Interviewer: The target is a PAS sensor protein from Pedobacter: MQRDINNALQEITDLKNEAKSSKNKLRSFFESSSVIHLLIDTDLRVIDYNRAAVNFIKKHCKINIKVGTKASRLIHKDQVASFMENYVKALDGIPVRMEQEFKYGGERILWFLNYEPAWDCDGNILGMSYNAVDITEKVANENKIVAQYYSLESIAYIHSHHFRAPVTNIMGLMNIFKINGYKTTKQELLMMQRAVNELEVQMTRIENHLV

The starting minibinder is: MEVVINVEHFSPKPVYRNAVKNIEKLRKENGGDGTYLLMLRFYPDDPDDDEAEEELKKLVKKLRKKVPGIKIKRPYVLPYDDEVIFAIKIKFKK

Structure prediction before any mutation:
Amino acid sequence: MQRDINNALQEITDLKNEAKSSKNKLRSFFESSSVIHLLIDTDLRVIDYNRAAVNFIKKHCKINIKVGTKASRLIHKDQVASFMENYVKALDGIPVRMEQEFKYGGERILWFLNYEPAWDCDGNILGMSYNAVDITEKVANENKIVAQYYSLESIAYIHSHHFRAPVTNIMGLMNIFKINGYKTTKQELLMMQRAVNELEVQMTRIENHLV
Amino acid sequence: MEVVINVEHFSPKPVYRNAVKNIEKLRKENGGDGTYLLMLRFYPDDPDDDEAEEELKKLVKKLRKKVPGIKIKRPYVLPYDDEVIFAIKIKFKK
């Protein structure tokens, strides 16, 4: 009887320690993320947030966020219509993902925003999980790569369409010279000069694309 | 499906008329059913006063009376320094 009670008490203690360890691991991932994470309930109140959210909101809103903070304090009135539309959609179970550019004084940030339904263990919506990723540099780098690709594609087009004729003309003239024992006329030399000049023009065009 | 209606006004009576008209227009355009978000700007003398919540209650009551089949879900009151914004989730049923 007493040993059965002691075994049950030890099992309860072990389960509590496992739950605490699991909670600490999940919190560590949440806090160390560079992505802004906010959990907002159905009454537009903040119920959880990570370190990235704290740091950003303190810097740009001058607010020390805490549990119970009304989300309206965190949203500029010019942006509140969009936020509320997406918040209401998330409360209806409809996730919204979008890119949005915001200005903070003289700084511009392009955000990738996620308005996600937050579900409890019974499958009911307890609020919205809001996530914001700064994608400014990623998009700028992608645009630069795309621009470089089109520059290279333009060079490939020039090579295949604009070099072929003068090269073919030179090869044809050289074959004629060979057949004729390398005897040539002034007109044939002028034709060669025109083909060489055309190549020089096309090379200059490529050099201008690379600059 | 959700539409934002933004009405800038200092007087409660014109705000309510415009809101009713805009909701009826939206219902006609979308075939009657749907979920809508009504966004209204209210400019009280004192934003910290209960005036905004009282005006919201009056609006909700008028909308239920004037707009057949309307279901008004959890309204939000969003105070700012010089205005109060109402956000009202609205559903229509067949």

Designer: All structures and outcomes here are computed predictions, not measurements.

Interviewer: The first trial gives the binder valine in place of Glu2, which sits near the target's Asp92, and tryptophan in place of Tyr76, which touches the target's Thr42, Asp43, Leu44, Met84 and Tyr87. Is this a weaker or stronger partner?

Designer: Stronger, the prediction says, so it becomes the current lead. Trp76 keeps a hydrogen bond to the target's Thr42 backbone and trades Leu44 for Val88 and Leu91. Val2 makes no lasting contact but removes a like-charge pairing. Either swap could be responsible.

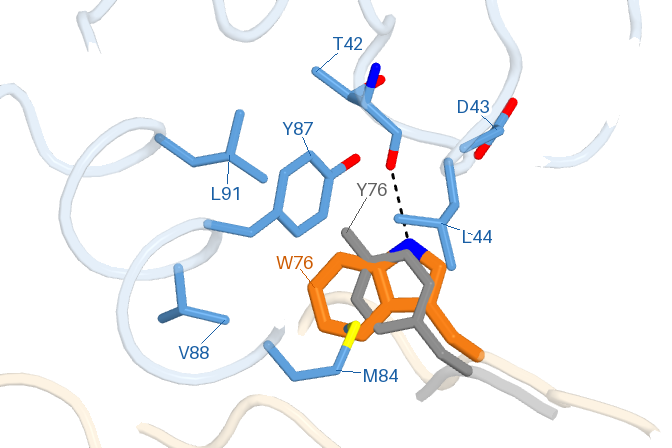
Tryptophan in place of Tyr76 near the target's Thr42, Met84 and Tyr87, with the old side chain gray, the new orange and target residues blue. The close-ups each come from a single predicted structure, whose polar contacts are dashed; the text follows the consensus of the predictions, so the two can differ.

Interviewer: Next come glycine in place of Val7, off the interface, phenylalanine in place of Leu78, which rests on the target's Leu44, Ser72 and Met84, and valine in place of Ala87, which grazes that methionine. Do they disrupt association?

Designer: No, predicted association is about the same, and the current lead stays. Phe78 also reaches the target's Val80, and Val87 presses on Met84, but Trp76 loses its hydrogen bond. Gains and losses may cancel.

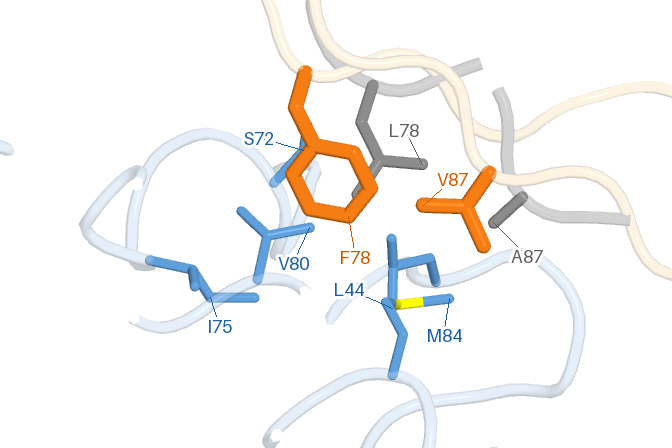
Phenylalanine in place of Leu78 and valine in place of Ala87, with the target's Leu44, Val80 and Met84.

Interviewer: Is binding worse or better with aspartate in place of Met1, valine in place of Leu37 and arginine in place of Met39? Met1 is free, Leu37 touches the target's Met84, Glu85 and Val88, and Met39 its Val80, Ala81 and Met84.

Designer: Predicted to be far worse, with no reliable placement on the target. Valine shortens one nonpolar side chain and arginine brings charge to a greasy patch, so both are suspects.

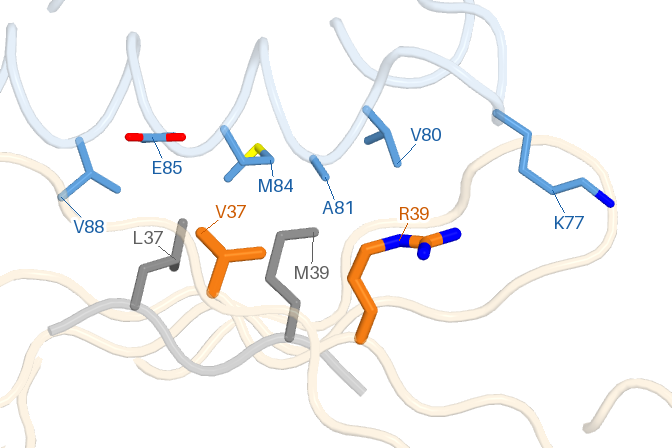
Arginine in place of Met39 and valine in place of Leu37, overlaid on the earlier pose by the target's Val80 and Met84.

Interviewer: Now take phenylalanine in place of Leu78 again, with glutamate in place of Lys89, which touches the target's Val88 and pairs with Asp92. Would binding be unaffected?

Designer: Yes, essentially, as modelled, and neither swap is kept. Phe78 again adds the target's Val80, while Glu89 puts like charge beside Asp92. Extra packing may offset the lost salt bridge.

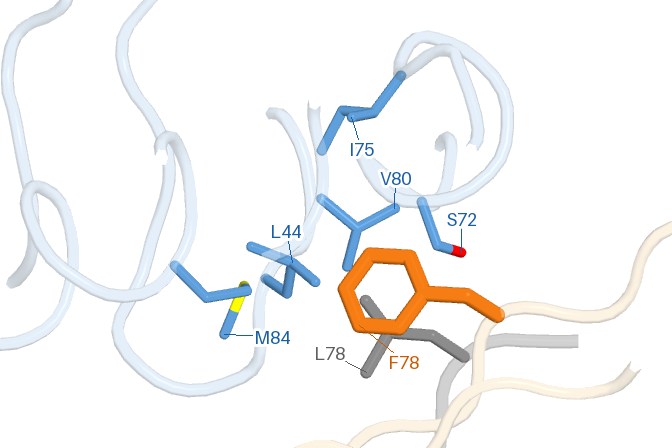
Phenylalanine in place of Leu78, with the target's Leu44, Ser72, Val80 and Met84.

Interviewer: What is your best estimate for phenylalanine in place of Leu37, isoleucine in place of Met39 and valine in place of Tyr80? The first two lie on the target's Met84 helix. Tyr80 touches its Lys77 and hydrogen-bonds to the Ser72 and Ile75 backbone.

Designer: They greatly weaken binding, by this estimate, leaving no dependable pose. Valine cannot make the tyrosine's hydrogen bonds, and the other swaps, though nonpolar, may fit poorly.

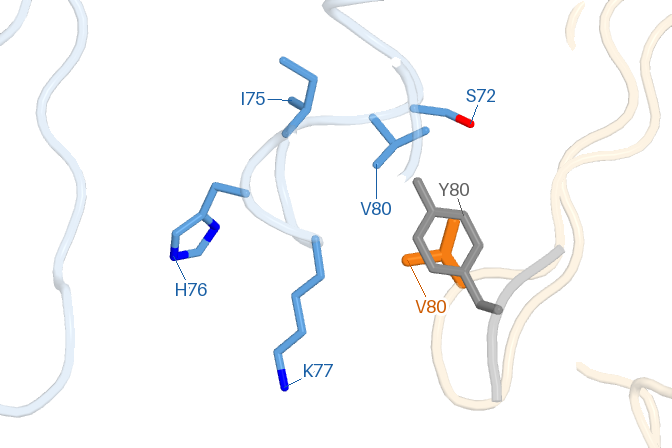
Valine in place of Tyr80, with the target's Ser72, Ile75 and Lys77.

Interviewer: Consider histidine in place of Leu78, over the target's Leu44 and Met84, and tryptophan in place of Glu83, which pairs with the target's Lys77. Weaker or stronger?

Designer: Much weaker, it appears from the prediction, which settles on no clear complex. Histidine is probably too polar for that patch, and tryptophan gives up a salt bridge.

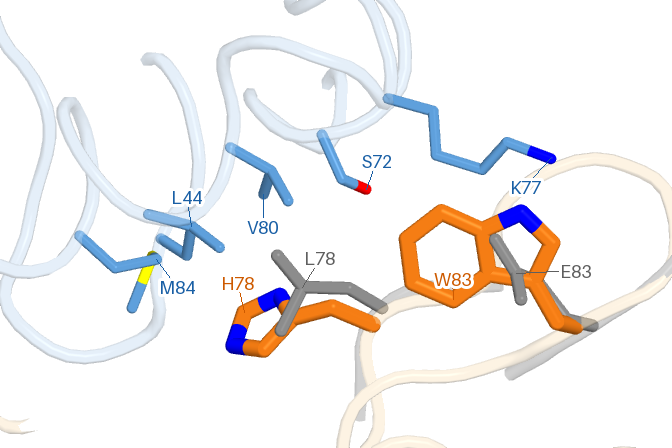
Histidine in place of Leu78 and tryptophan in place of Glu83, overlaid on the earlier pose by the target's Leu44, Lys77 and Met84.

Interviewer: This trial has leucine in place of Val2, which touches nothing steadily, glycine in place of Arg74, which leans on the target's Thr42, and phenylalanine in place of Leu78. Is association disrupted?

Designer: No, it is predicted to be promoted, and this becomes the current lead. Leu2 reaches the target's Glu85, Val88 and Lys89, Phe78 adds Val80, and Gly74 loses contact. Trp76 shifts from the target's Val88 and Leu91 to Leu44. Leucine's longer reach plausibly helps, though no swap is isolated.

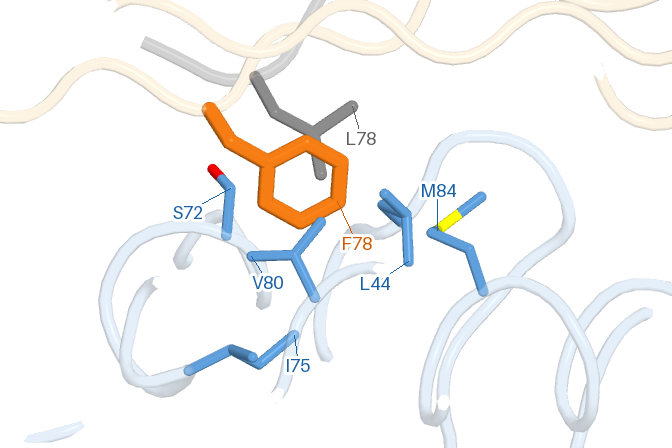
Phenylalanine in place of Leu78, among the target's Leu44, Ile75, Val80 and Met84.

Interviewer: Is binding worse or better with lysine in place of Leu37 and valine in place of Met39, both on the target's Met84, plus glutamine in place of Val77, which brushes its Ser72?

Designer: Far worse in the prediction, with no trustworthy pose. A charge at 37 and a shorter side chain at 39 probably spoil the nonpolar cover over that methionine.

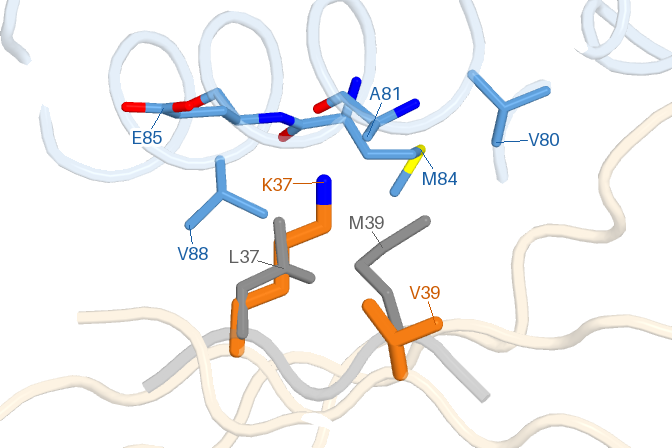
Valine in place of Met39 and lysine in place of Leu37, overlaid on the earlier pose by the target's Val80, Met84 and Glu85.

Interviewer: Take proline in place of Leu2 and alanine in place of Val4, both touching the target's Glu85, with glutamate in place of Asp82, which pairs with its Lys77. Would binding be unaffected?

Designer: No, predicted binding drops. Pro2 and Glu82 hold no steady contact, and Ala4 only skims the target's Glu85. Lost packing and the lost salt bridge could both contribute.

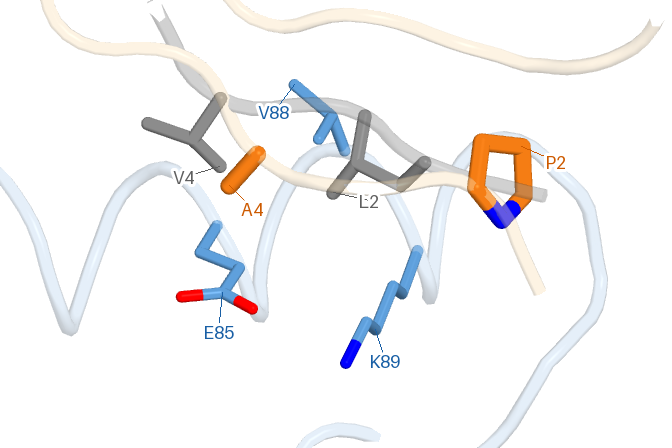
Proline in place of Leu2 and alanine in place of Val4, with the target's Glu85, Val88 and Lys89.

Interviewer: What is your estimate for valine in place of Leu26, in a binder helix, and glutamate in place of Asp49, in a loop? Neither steadily touches the target.

Designer: They weaken binding, by this estimate. The new residues make no steady contact either, so the contacts don't explain it.

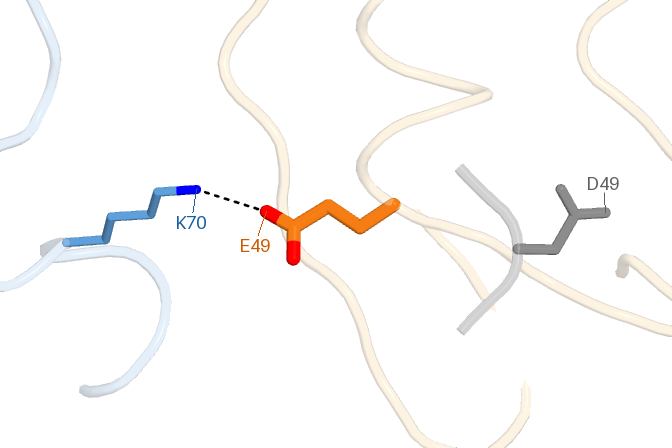
Glutamate in place of Asp49, with the target's Lys70 and the old binder overlaid on the new pose.

Interviewer: Next are isoleucine in place of Leu2, which touches the target's Val88, lysine in place of Glu83 and glutamate in place of Lys89. Those last positions pair with the target's Lys77 and Asp92, respectively. Weaker or stronger?

Designer: Much weaker, it appears, with no convincing modelled complex. Both charge reversals could turn attraction into repulsion. Glu89 was tolerated earlier, which casts suspicion on Lys83 or the combination.

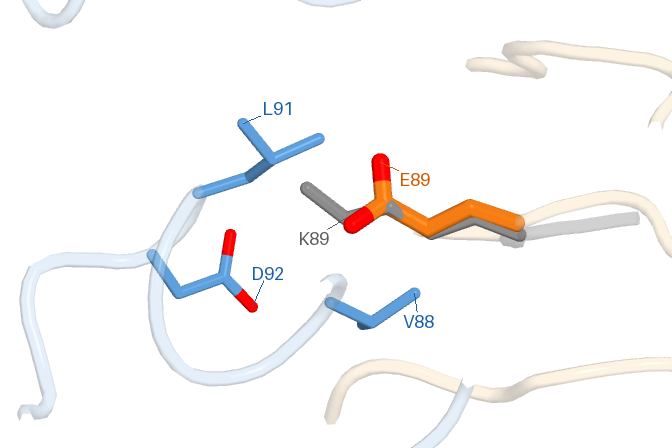
Glutamate in place of Lys89, overlaid on the earlier pose by the target's Val88 and Asp92.

Interviewer: Does association suffer with arginine in place of Leu2, on the target's Val88, and histidine in place of Phe78, on its Leu44, Ser72, Val80 and Met84?

Designer: Yes, severely in the prediction, and no reliable pose emerges. Both variants with His78 fare badly, suggesting that a ring there must be nonpolar, although each carries another swap.

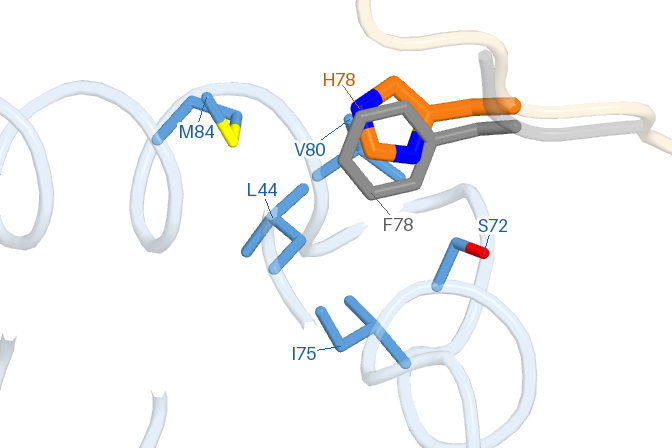
Histidine in place of Phe78, overlaid on the earlier pose by the target's Leu44, Val80 and Met84.

Interviewer: At those same positions, is binding worse or better with alanine in place of Leu2 and methionine in place of Phe78?

Designer: Worse, as computed. Ala2 loses contact, and Met78 keeps the target's Leu44, Ser72 and Met84 but misses Val80. Thinner packing probably outweighs the backbone hydrogen bonds gained by the binder's Val77 and Tyr80.

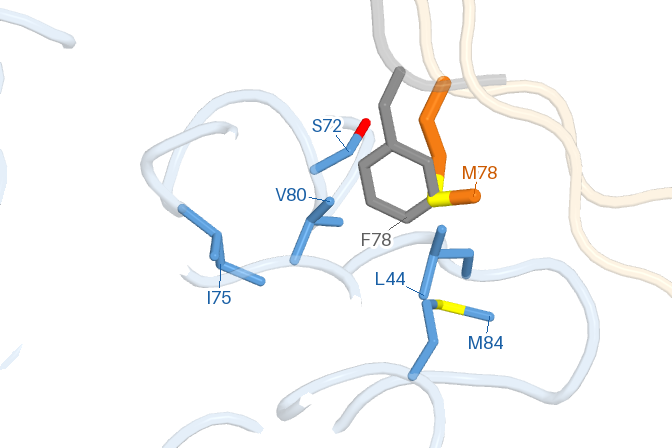
Methionine in place of Phe78, with the target's Leu44, Ser72, Val80 and Met84.

Interviewer: Would tyrosine in place of Pro12, proline in place of Asp81 and arginine in place of Lys91 leave binding unaffected? None of these has a steady target contact.

Designer: Yes, essentially, by the prediction, so the current lead stands. The replacements also stay clear of the target, which probably explains the tolerance.

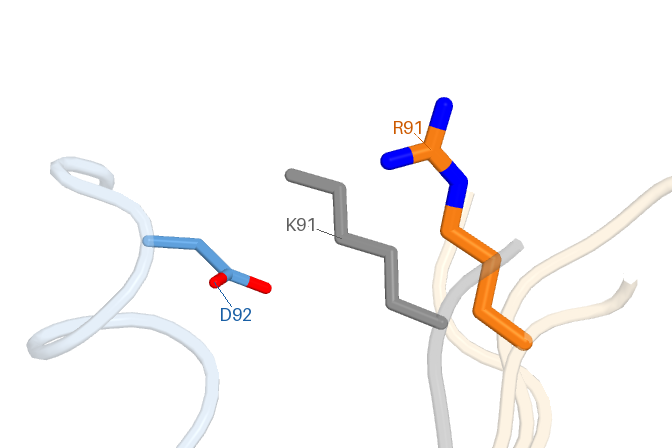
Arginine in place of Lys91, with the target's Asp92.

Interviewer: What do you estimate for alanine in place of Val20, off the interface, and tyrosine in place of Trp76, which touches the target's Asp43, Leu44, Met84 and Tyr87?

Designer: They preserve binding, by this estimate, and are not carried forward. Tyr76 covers the same residues and hydrogen-bonds to the target's Thr42 backbone. Either aromatic seems to serve, hinting that the first trial's gain owes something to removing Glu2.

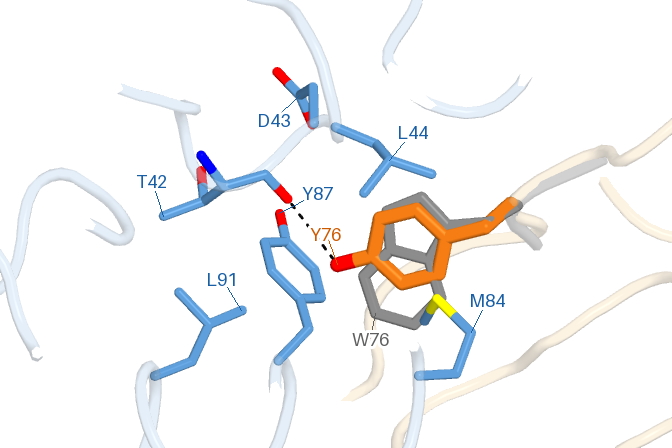
Tyrosine in place of Trp76, with the target's Thr42, Leu44, Met84 and Tyr87.

Interviewer: Consider arginine in place of Leu2, isoleucine in place of Met39 and aspartate in place of Tyr80. Leu2 touches the target's Val88, Met39 its Val80 and Met84, and Tyr80 its stretch from Ile75 to Lys77, plus Val80. Weaker or stronger?

Designer: Far weaker, the prediction says. Arg2 forms a salt bridge with the target's Asp92, and Asp80 with its Lys77, but Ile39 hardly reaches Met84. The new charge pairs apparently cannot replace the lost packing and tyrosine's hydrogen bond.

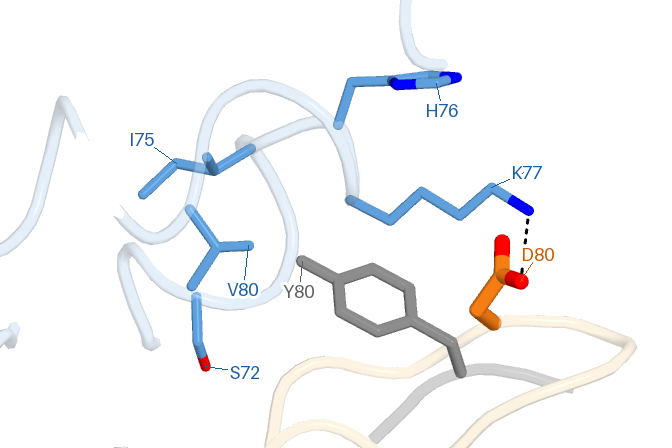
Aspartate in place of Tyr80, with the target's Ile75, His76, Lys77 and Val80.

Interviewer: Is association disrupted by methionine in place of Leu37 and phenylalanine in place of Met39, both over the target's Met84, with methionine in place of Glu83, which pairs with its Lys77?

Designer: Yes, badly, as predicted, with no credible pose. The swaps at 37 and 39 stay nonpolar, so poor shape, the missing salt bridge or both may be responsible.

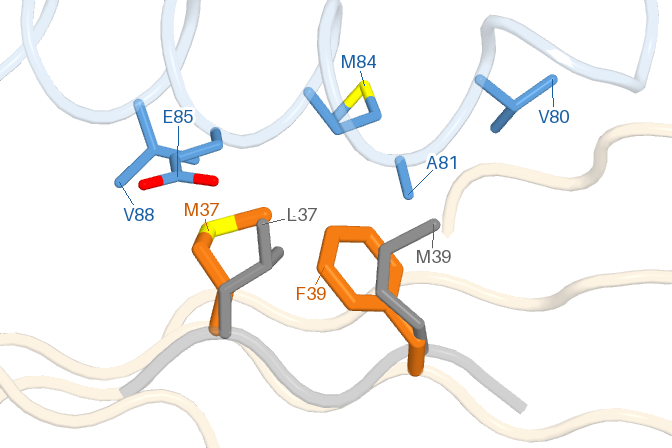
Phenylalanine in place of Met39 and methionine in place of Leu37, overlaid on the earlier pose by the target's Val80, Met84 and Glu85.

Interviewer: Which design is best overall?

Designer: The one from the seventh trial, with Leu2, Gly74, Trp76 and Phe78. It has a confidently modelled interface and is predicted to bind better than the start: MLVVINVEHFSPKPVYRNAVKNIEKLRKENGGDGTYLLMLRFYPDDPDDDEAEEELKKLVKKLRKKVPGIKIKGPWVFPYDDEVIFAIKIKFKK

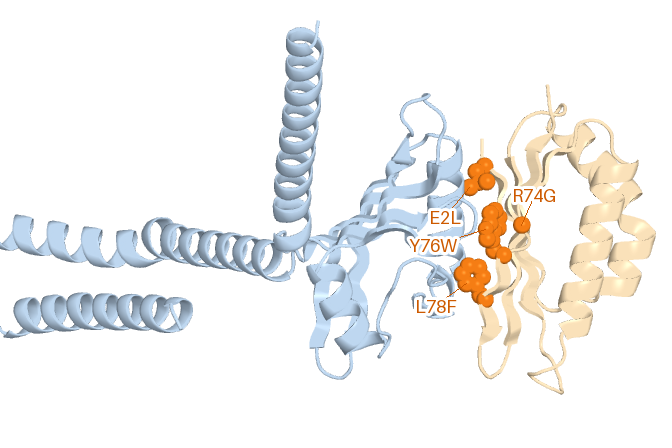
The final complex, with the target pale blue, the binder pale orange and side chains that differ from the start as orange spheres.

Interviewer: What does this target want from a binder?

Designer: The predictions favor nonpolar side chains on the binder's strands, covering the target's Leu44, Val80 and Met84. That means Leu37 and Met39, tryptophan or tyrosine at 76, and phenylalanine or leucine at 78. At the edges, they favor Leu2 and Val4 against the target's Glu85 helix, Tyr80 bonding to its Ile75 backbone, and Asp82 and Glu83 facing its Lys77. The binder's Lys89 pairs with the target's Asp92 but seems more negotiable.

They disfavor charged or polar residues on the nonpolar patch, short side chains at 2, and trading packing for salt bridges. Every variant that alters Met39, Tyr80 or Glu83 is predicted to be far worse, though these swaps always come with others, so individual blame remains uncertain.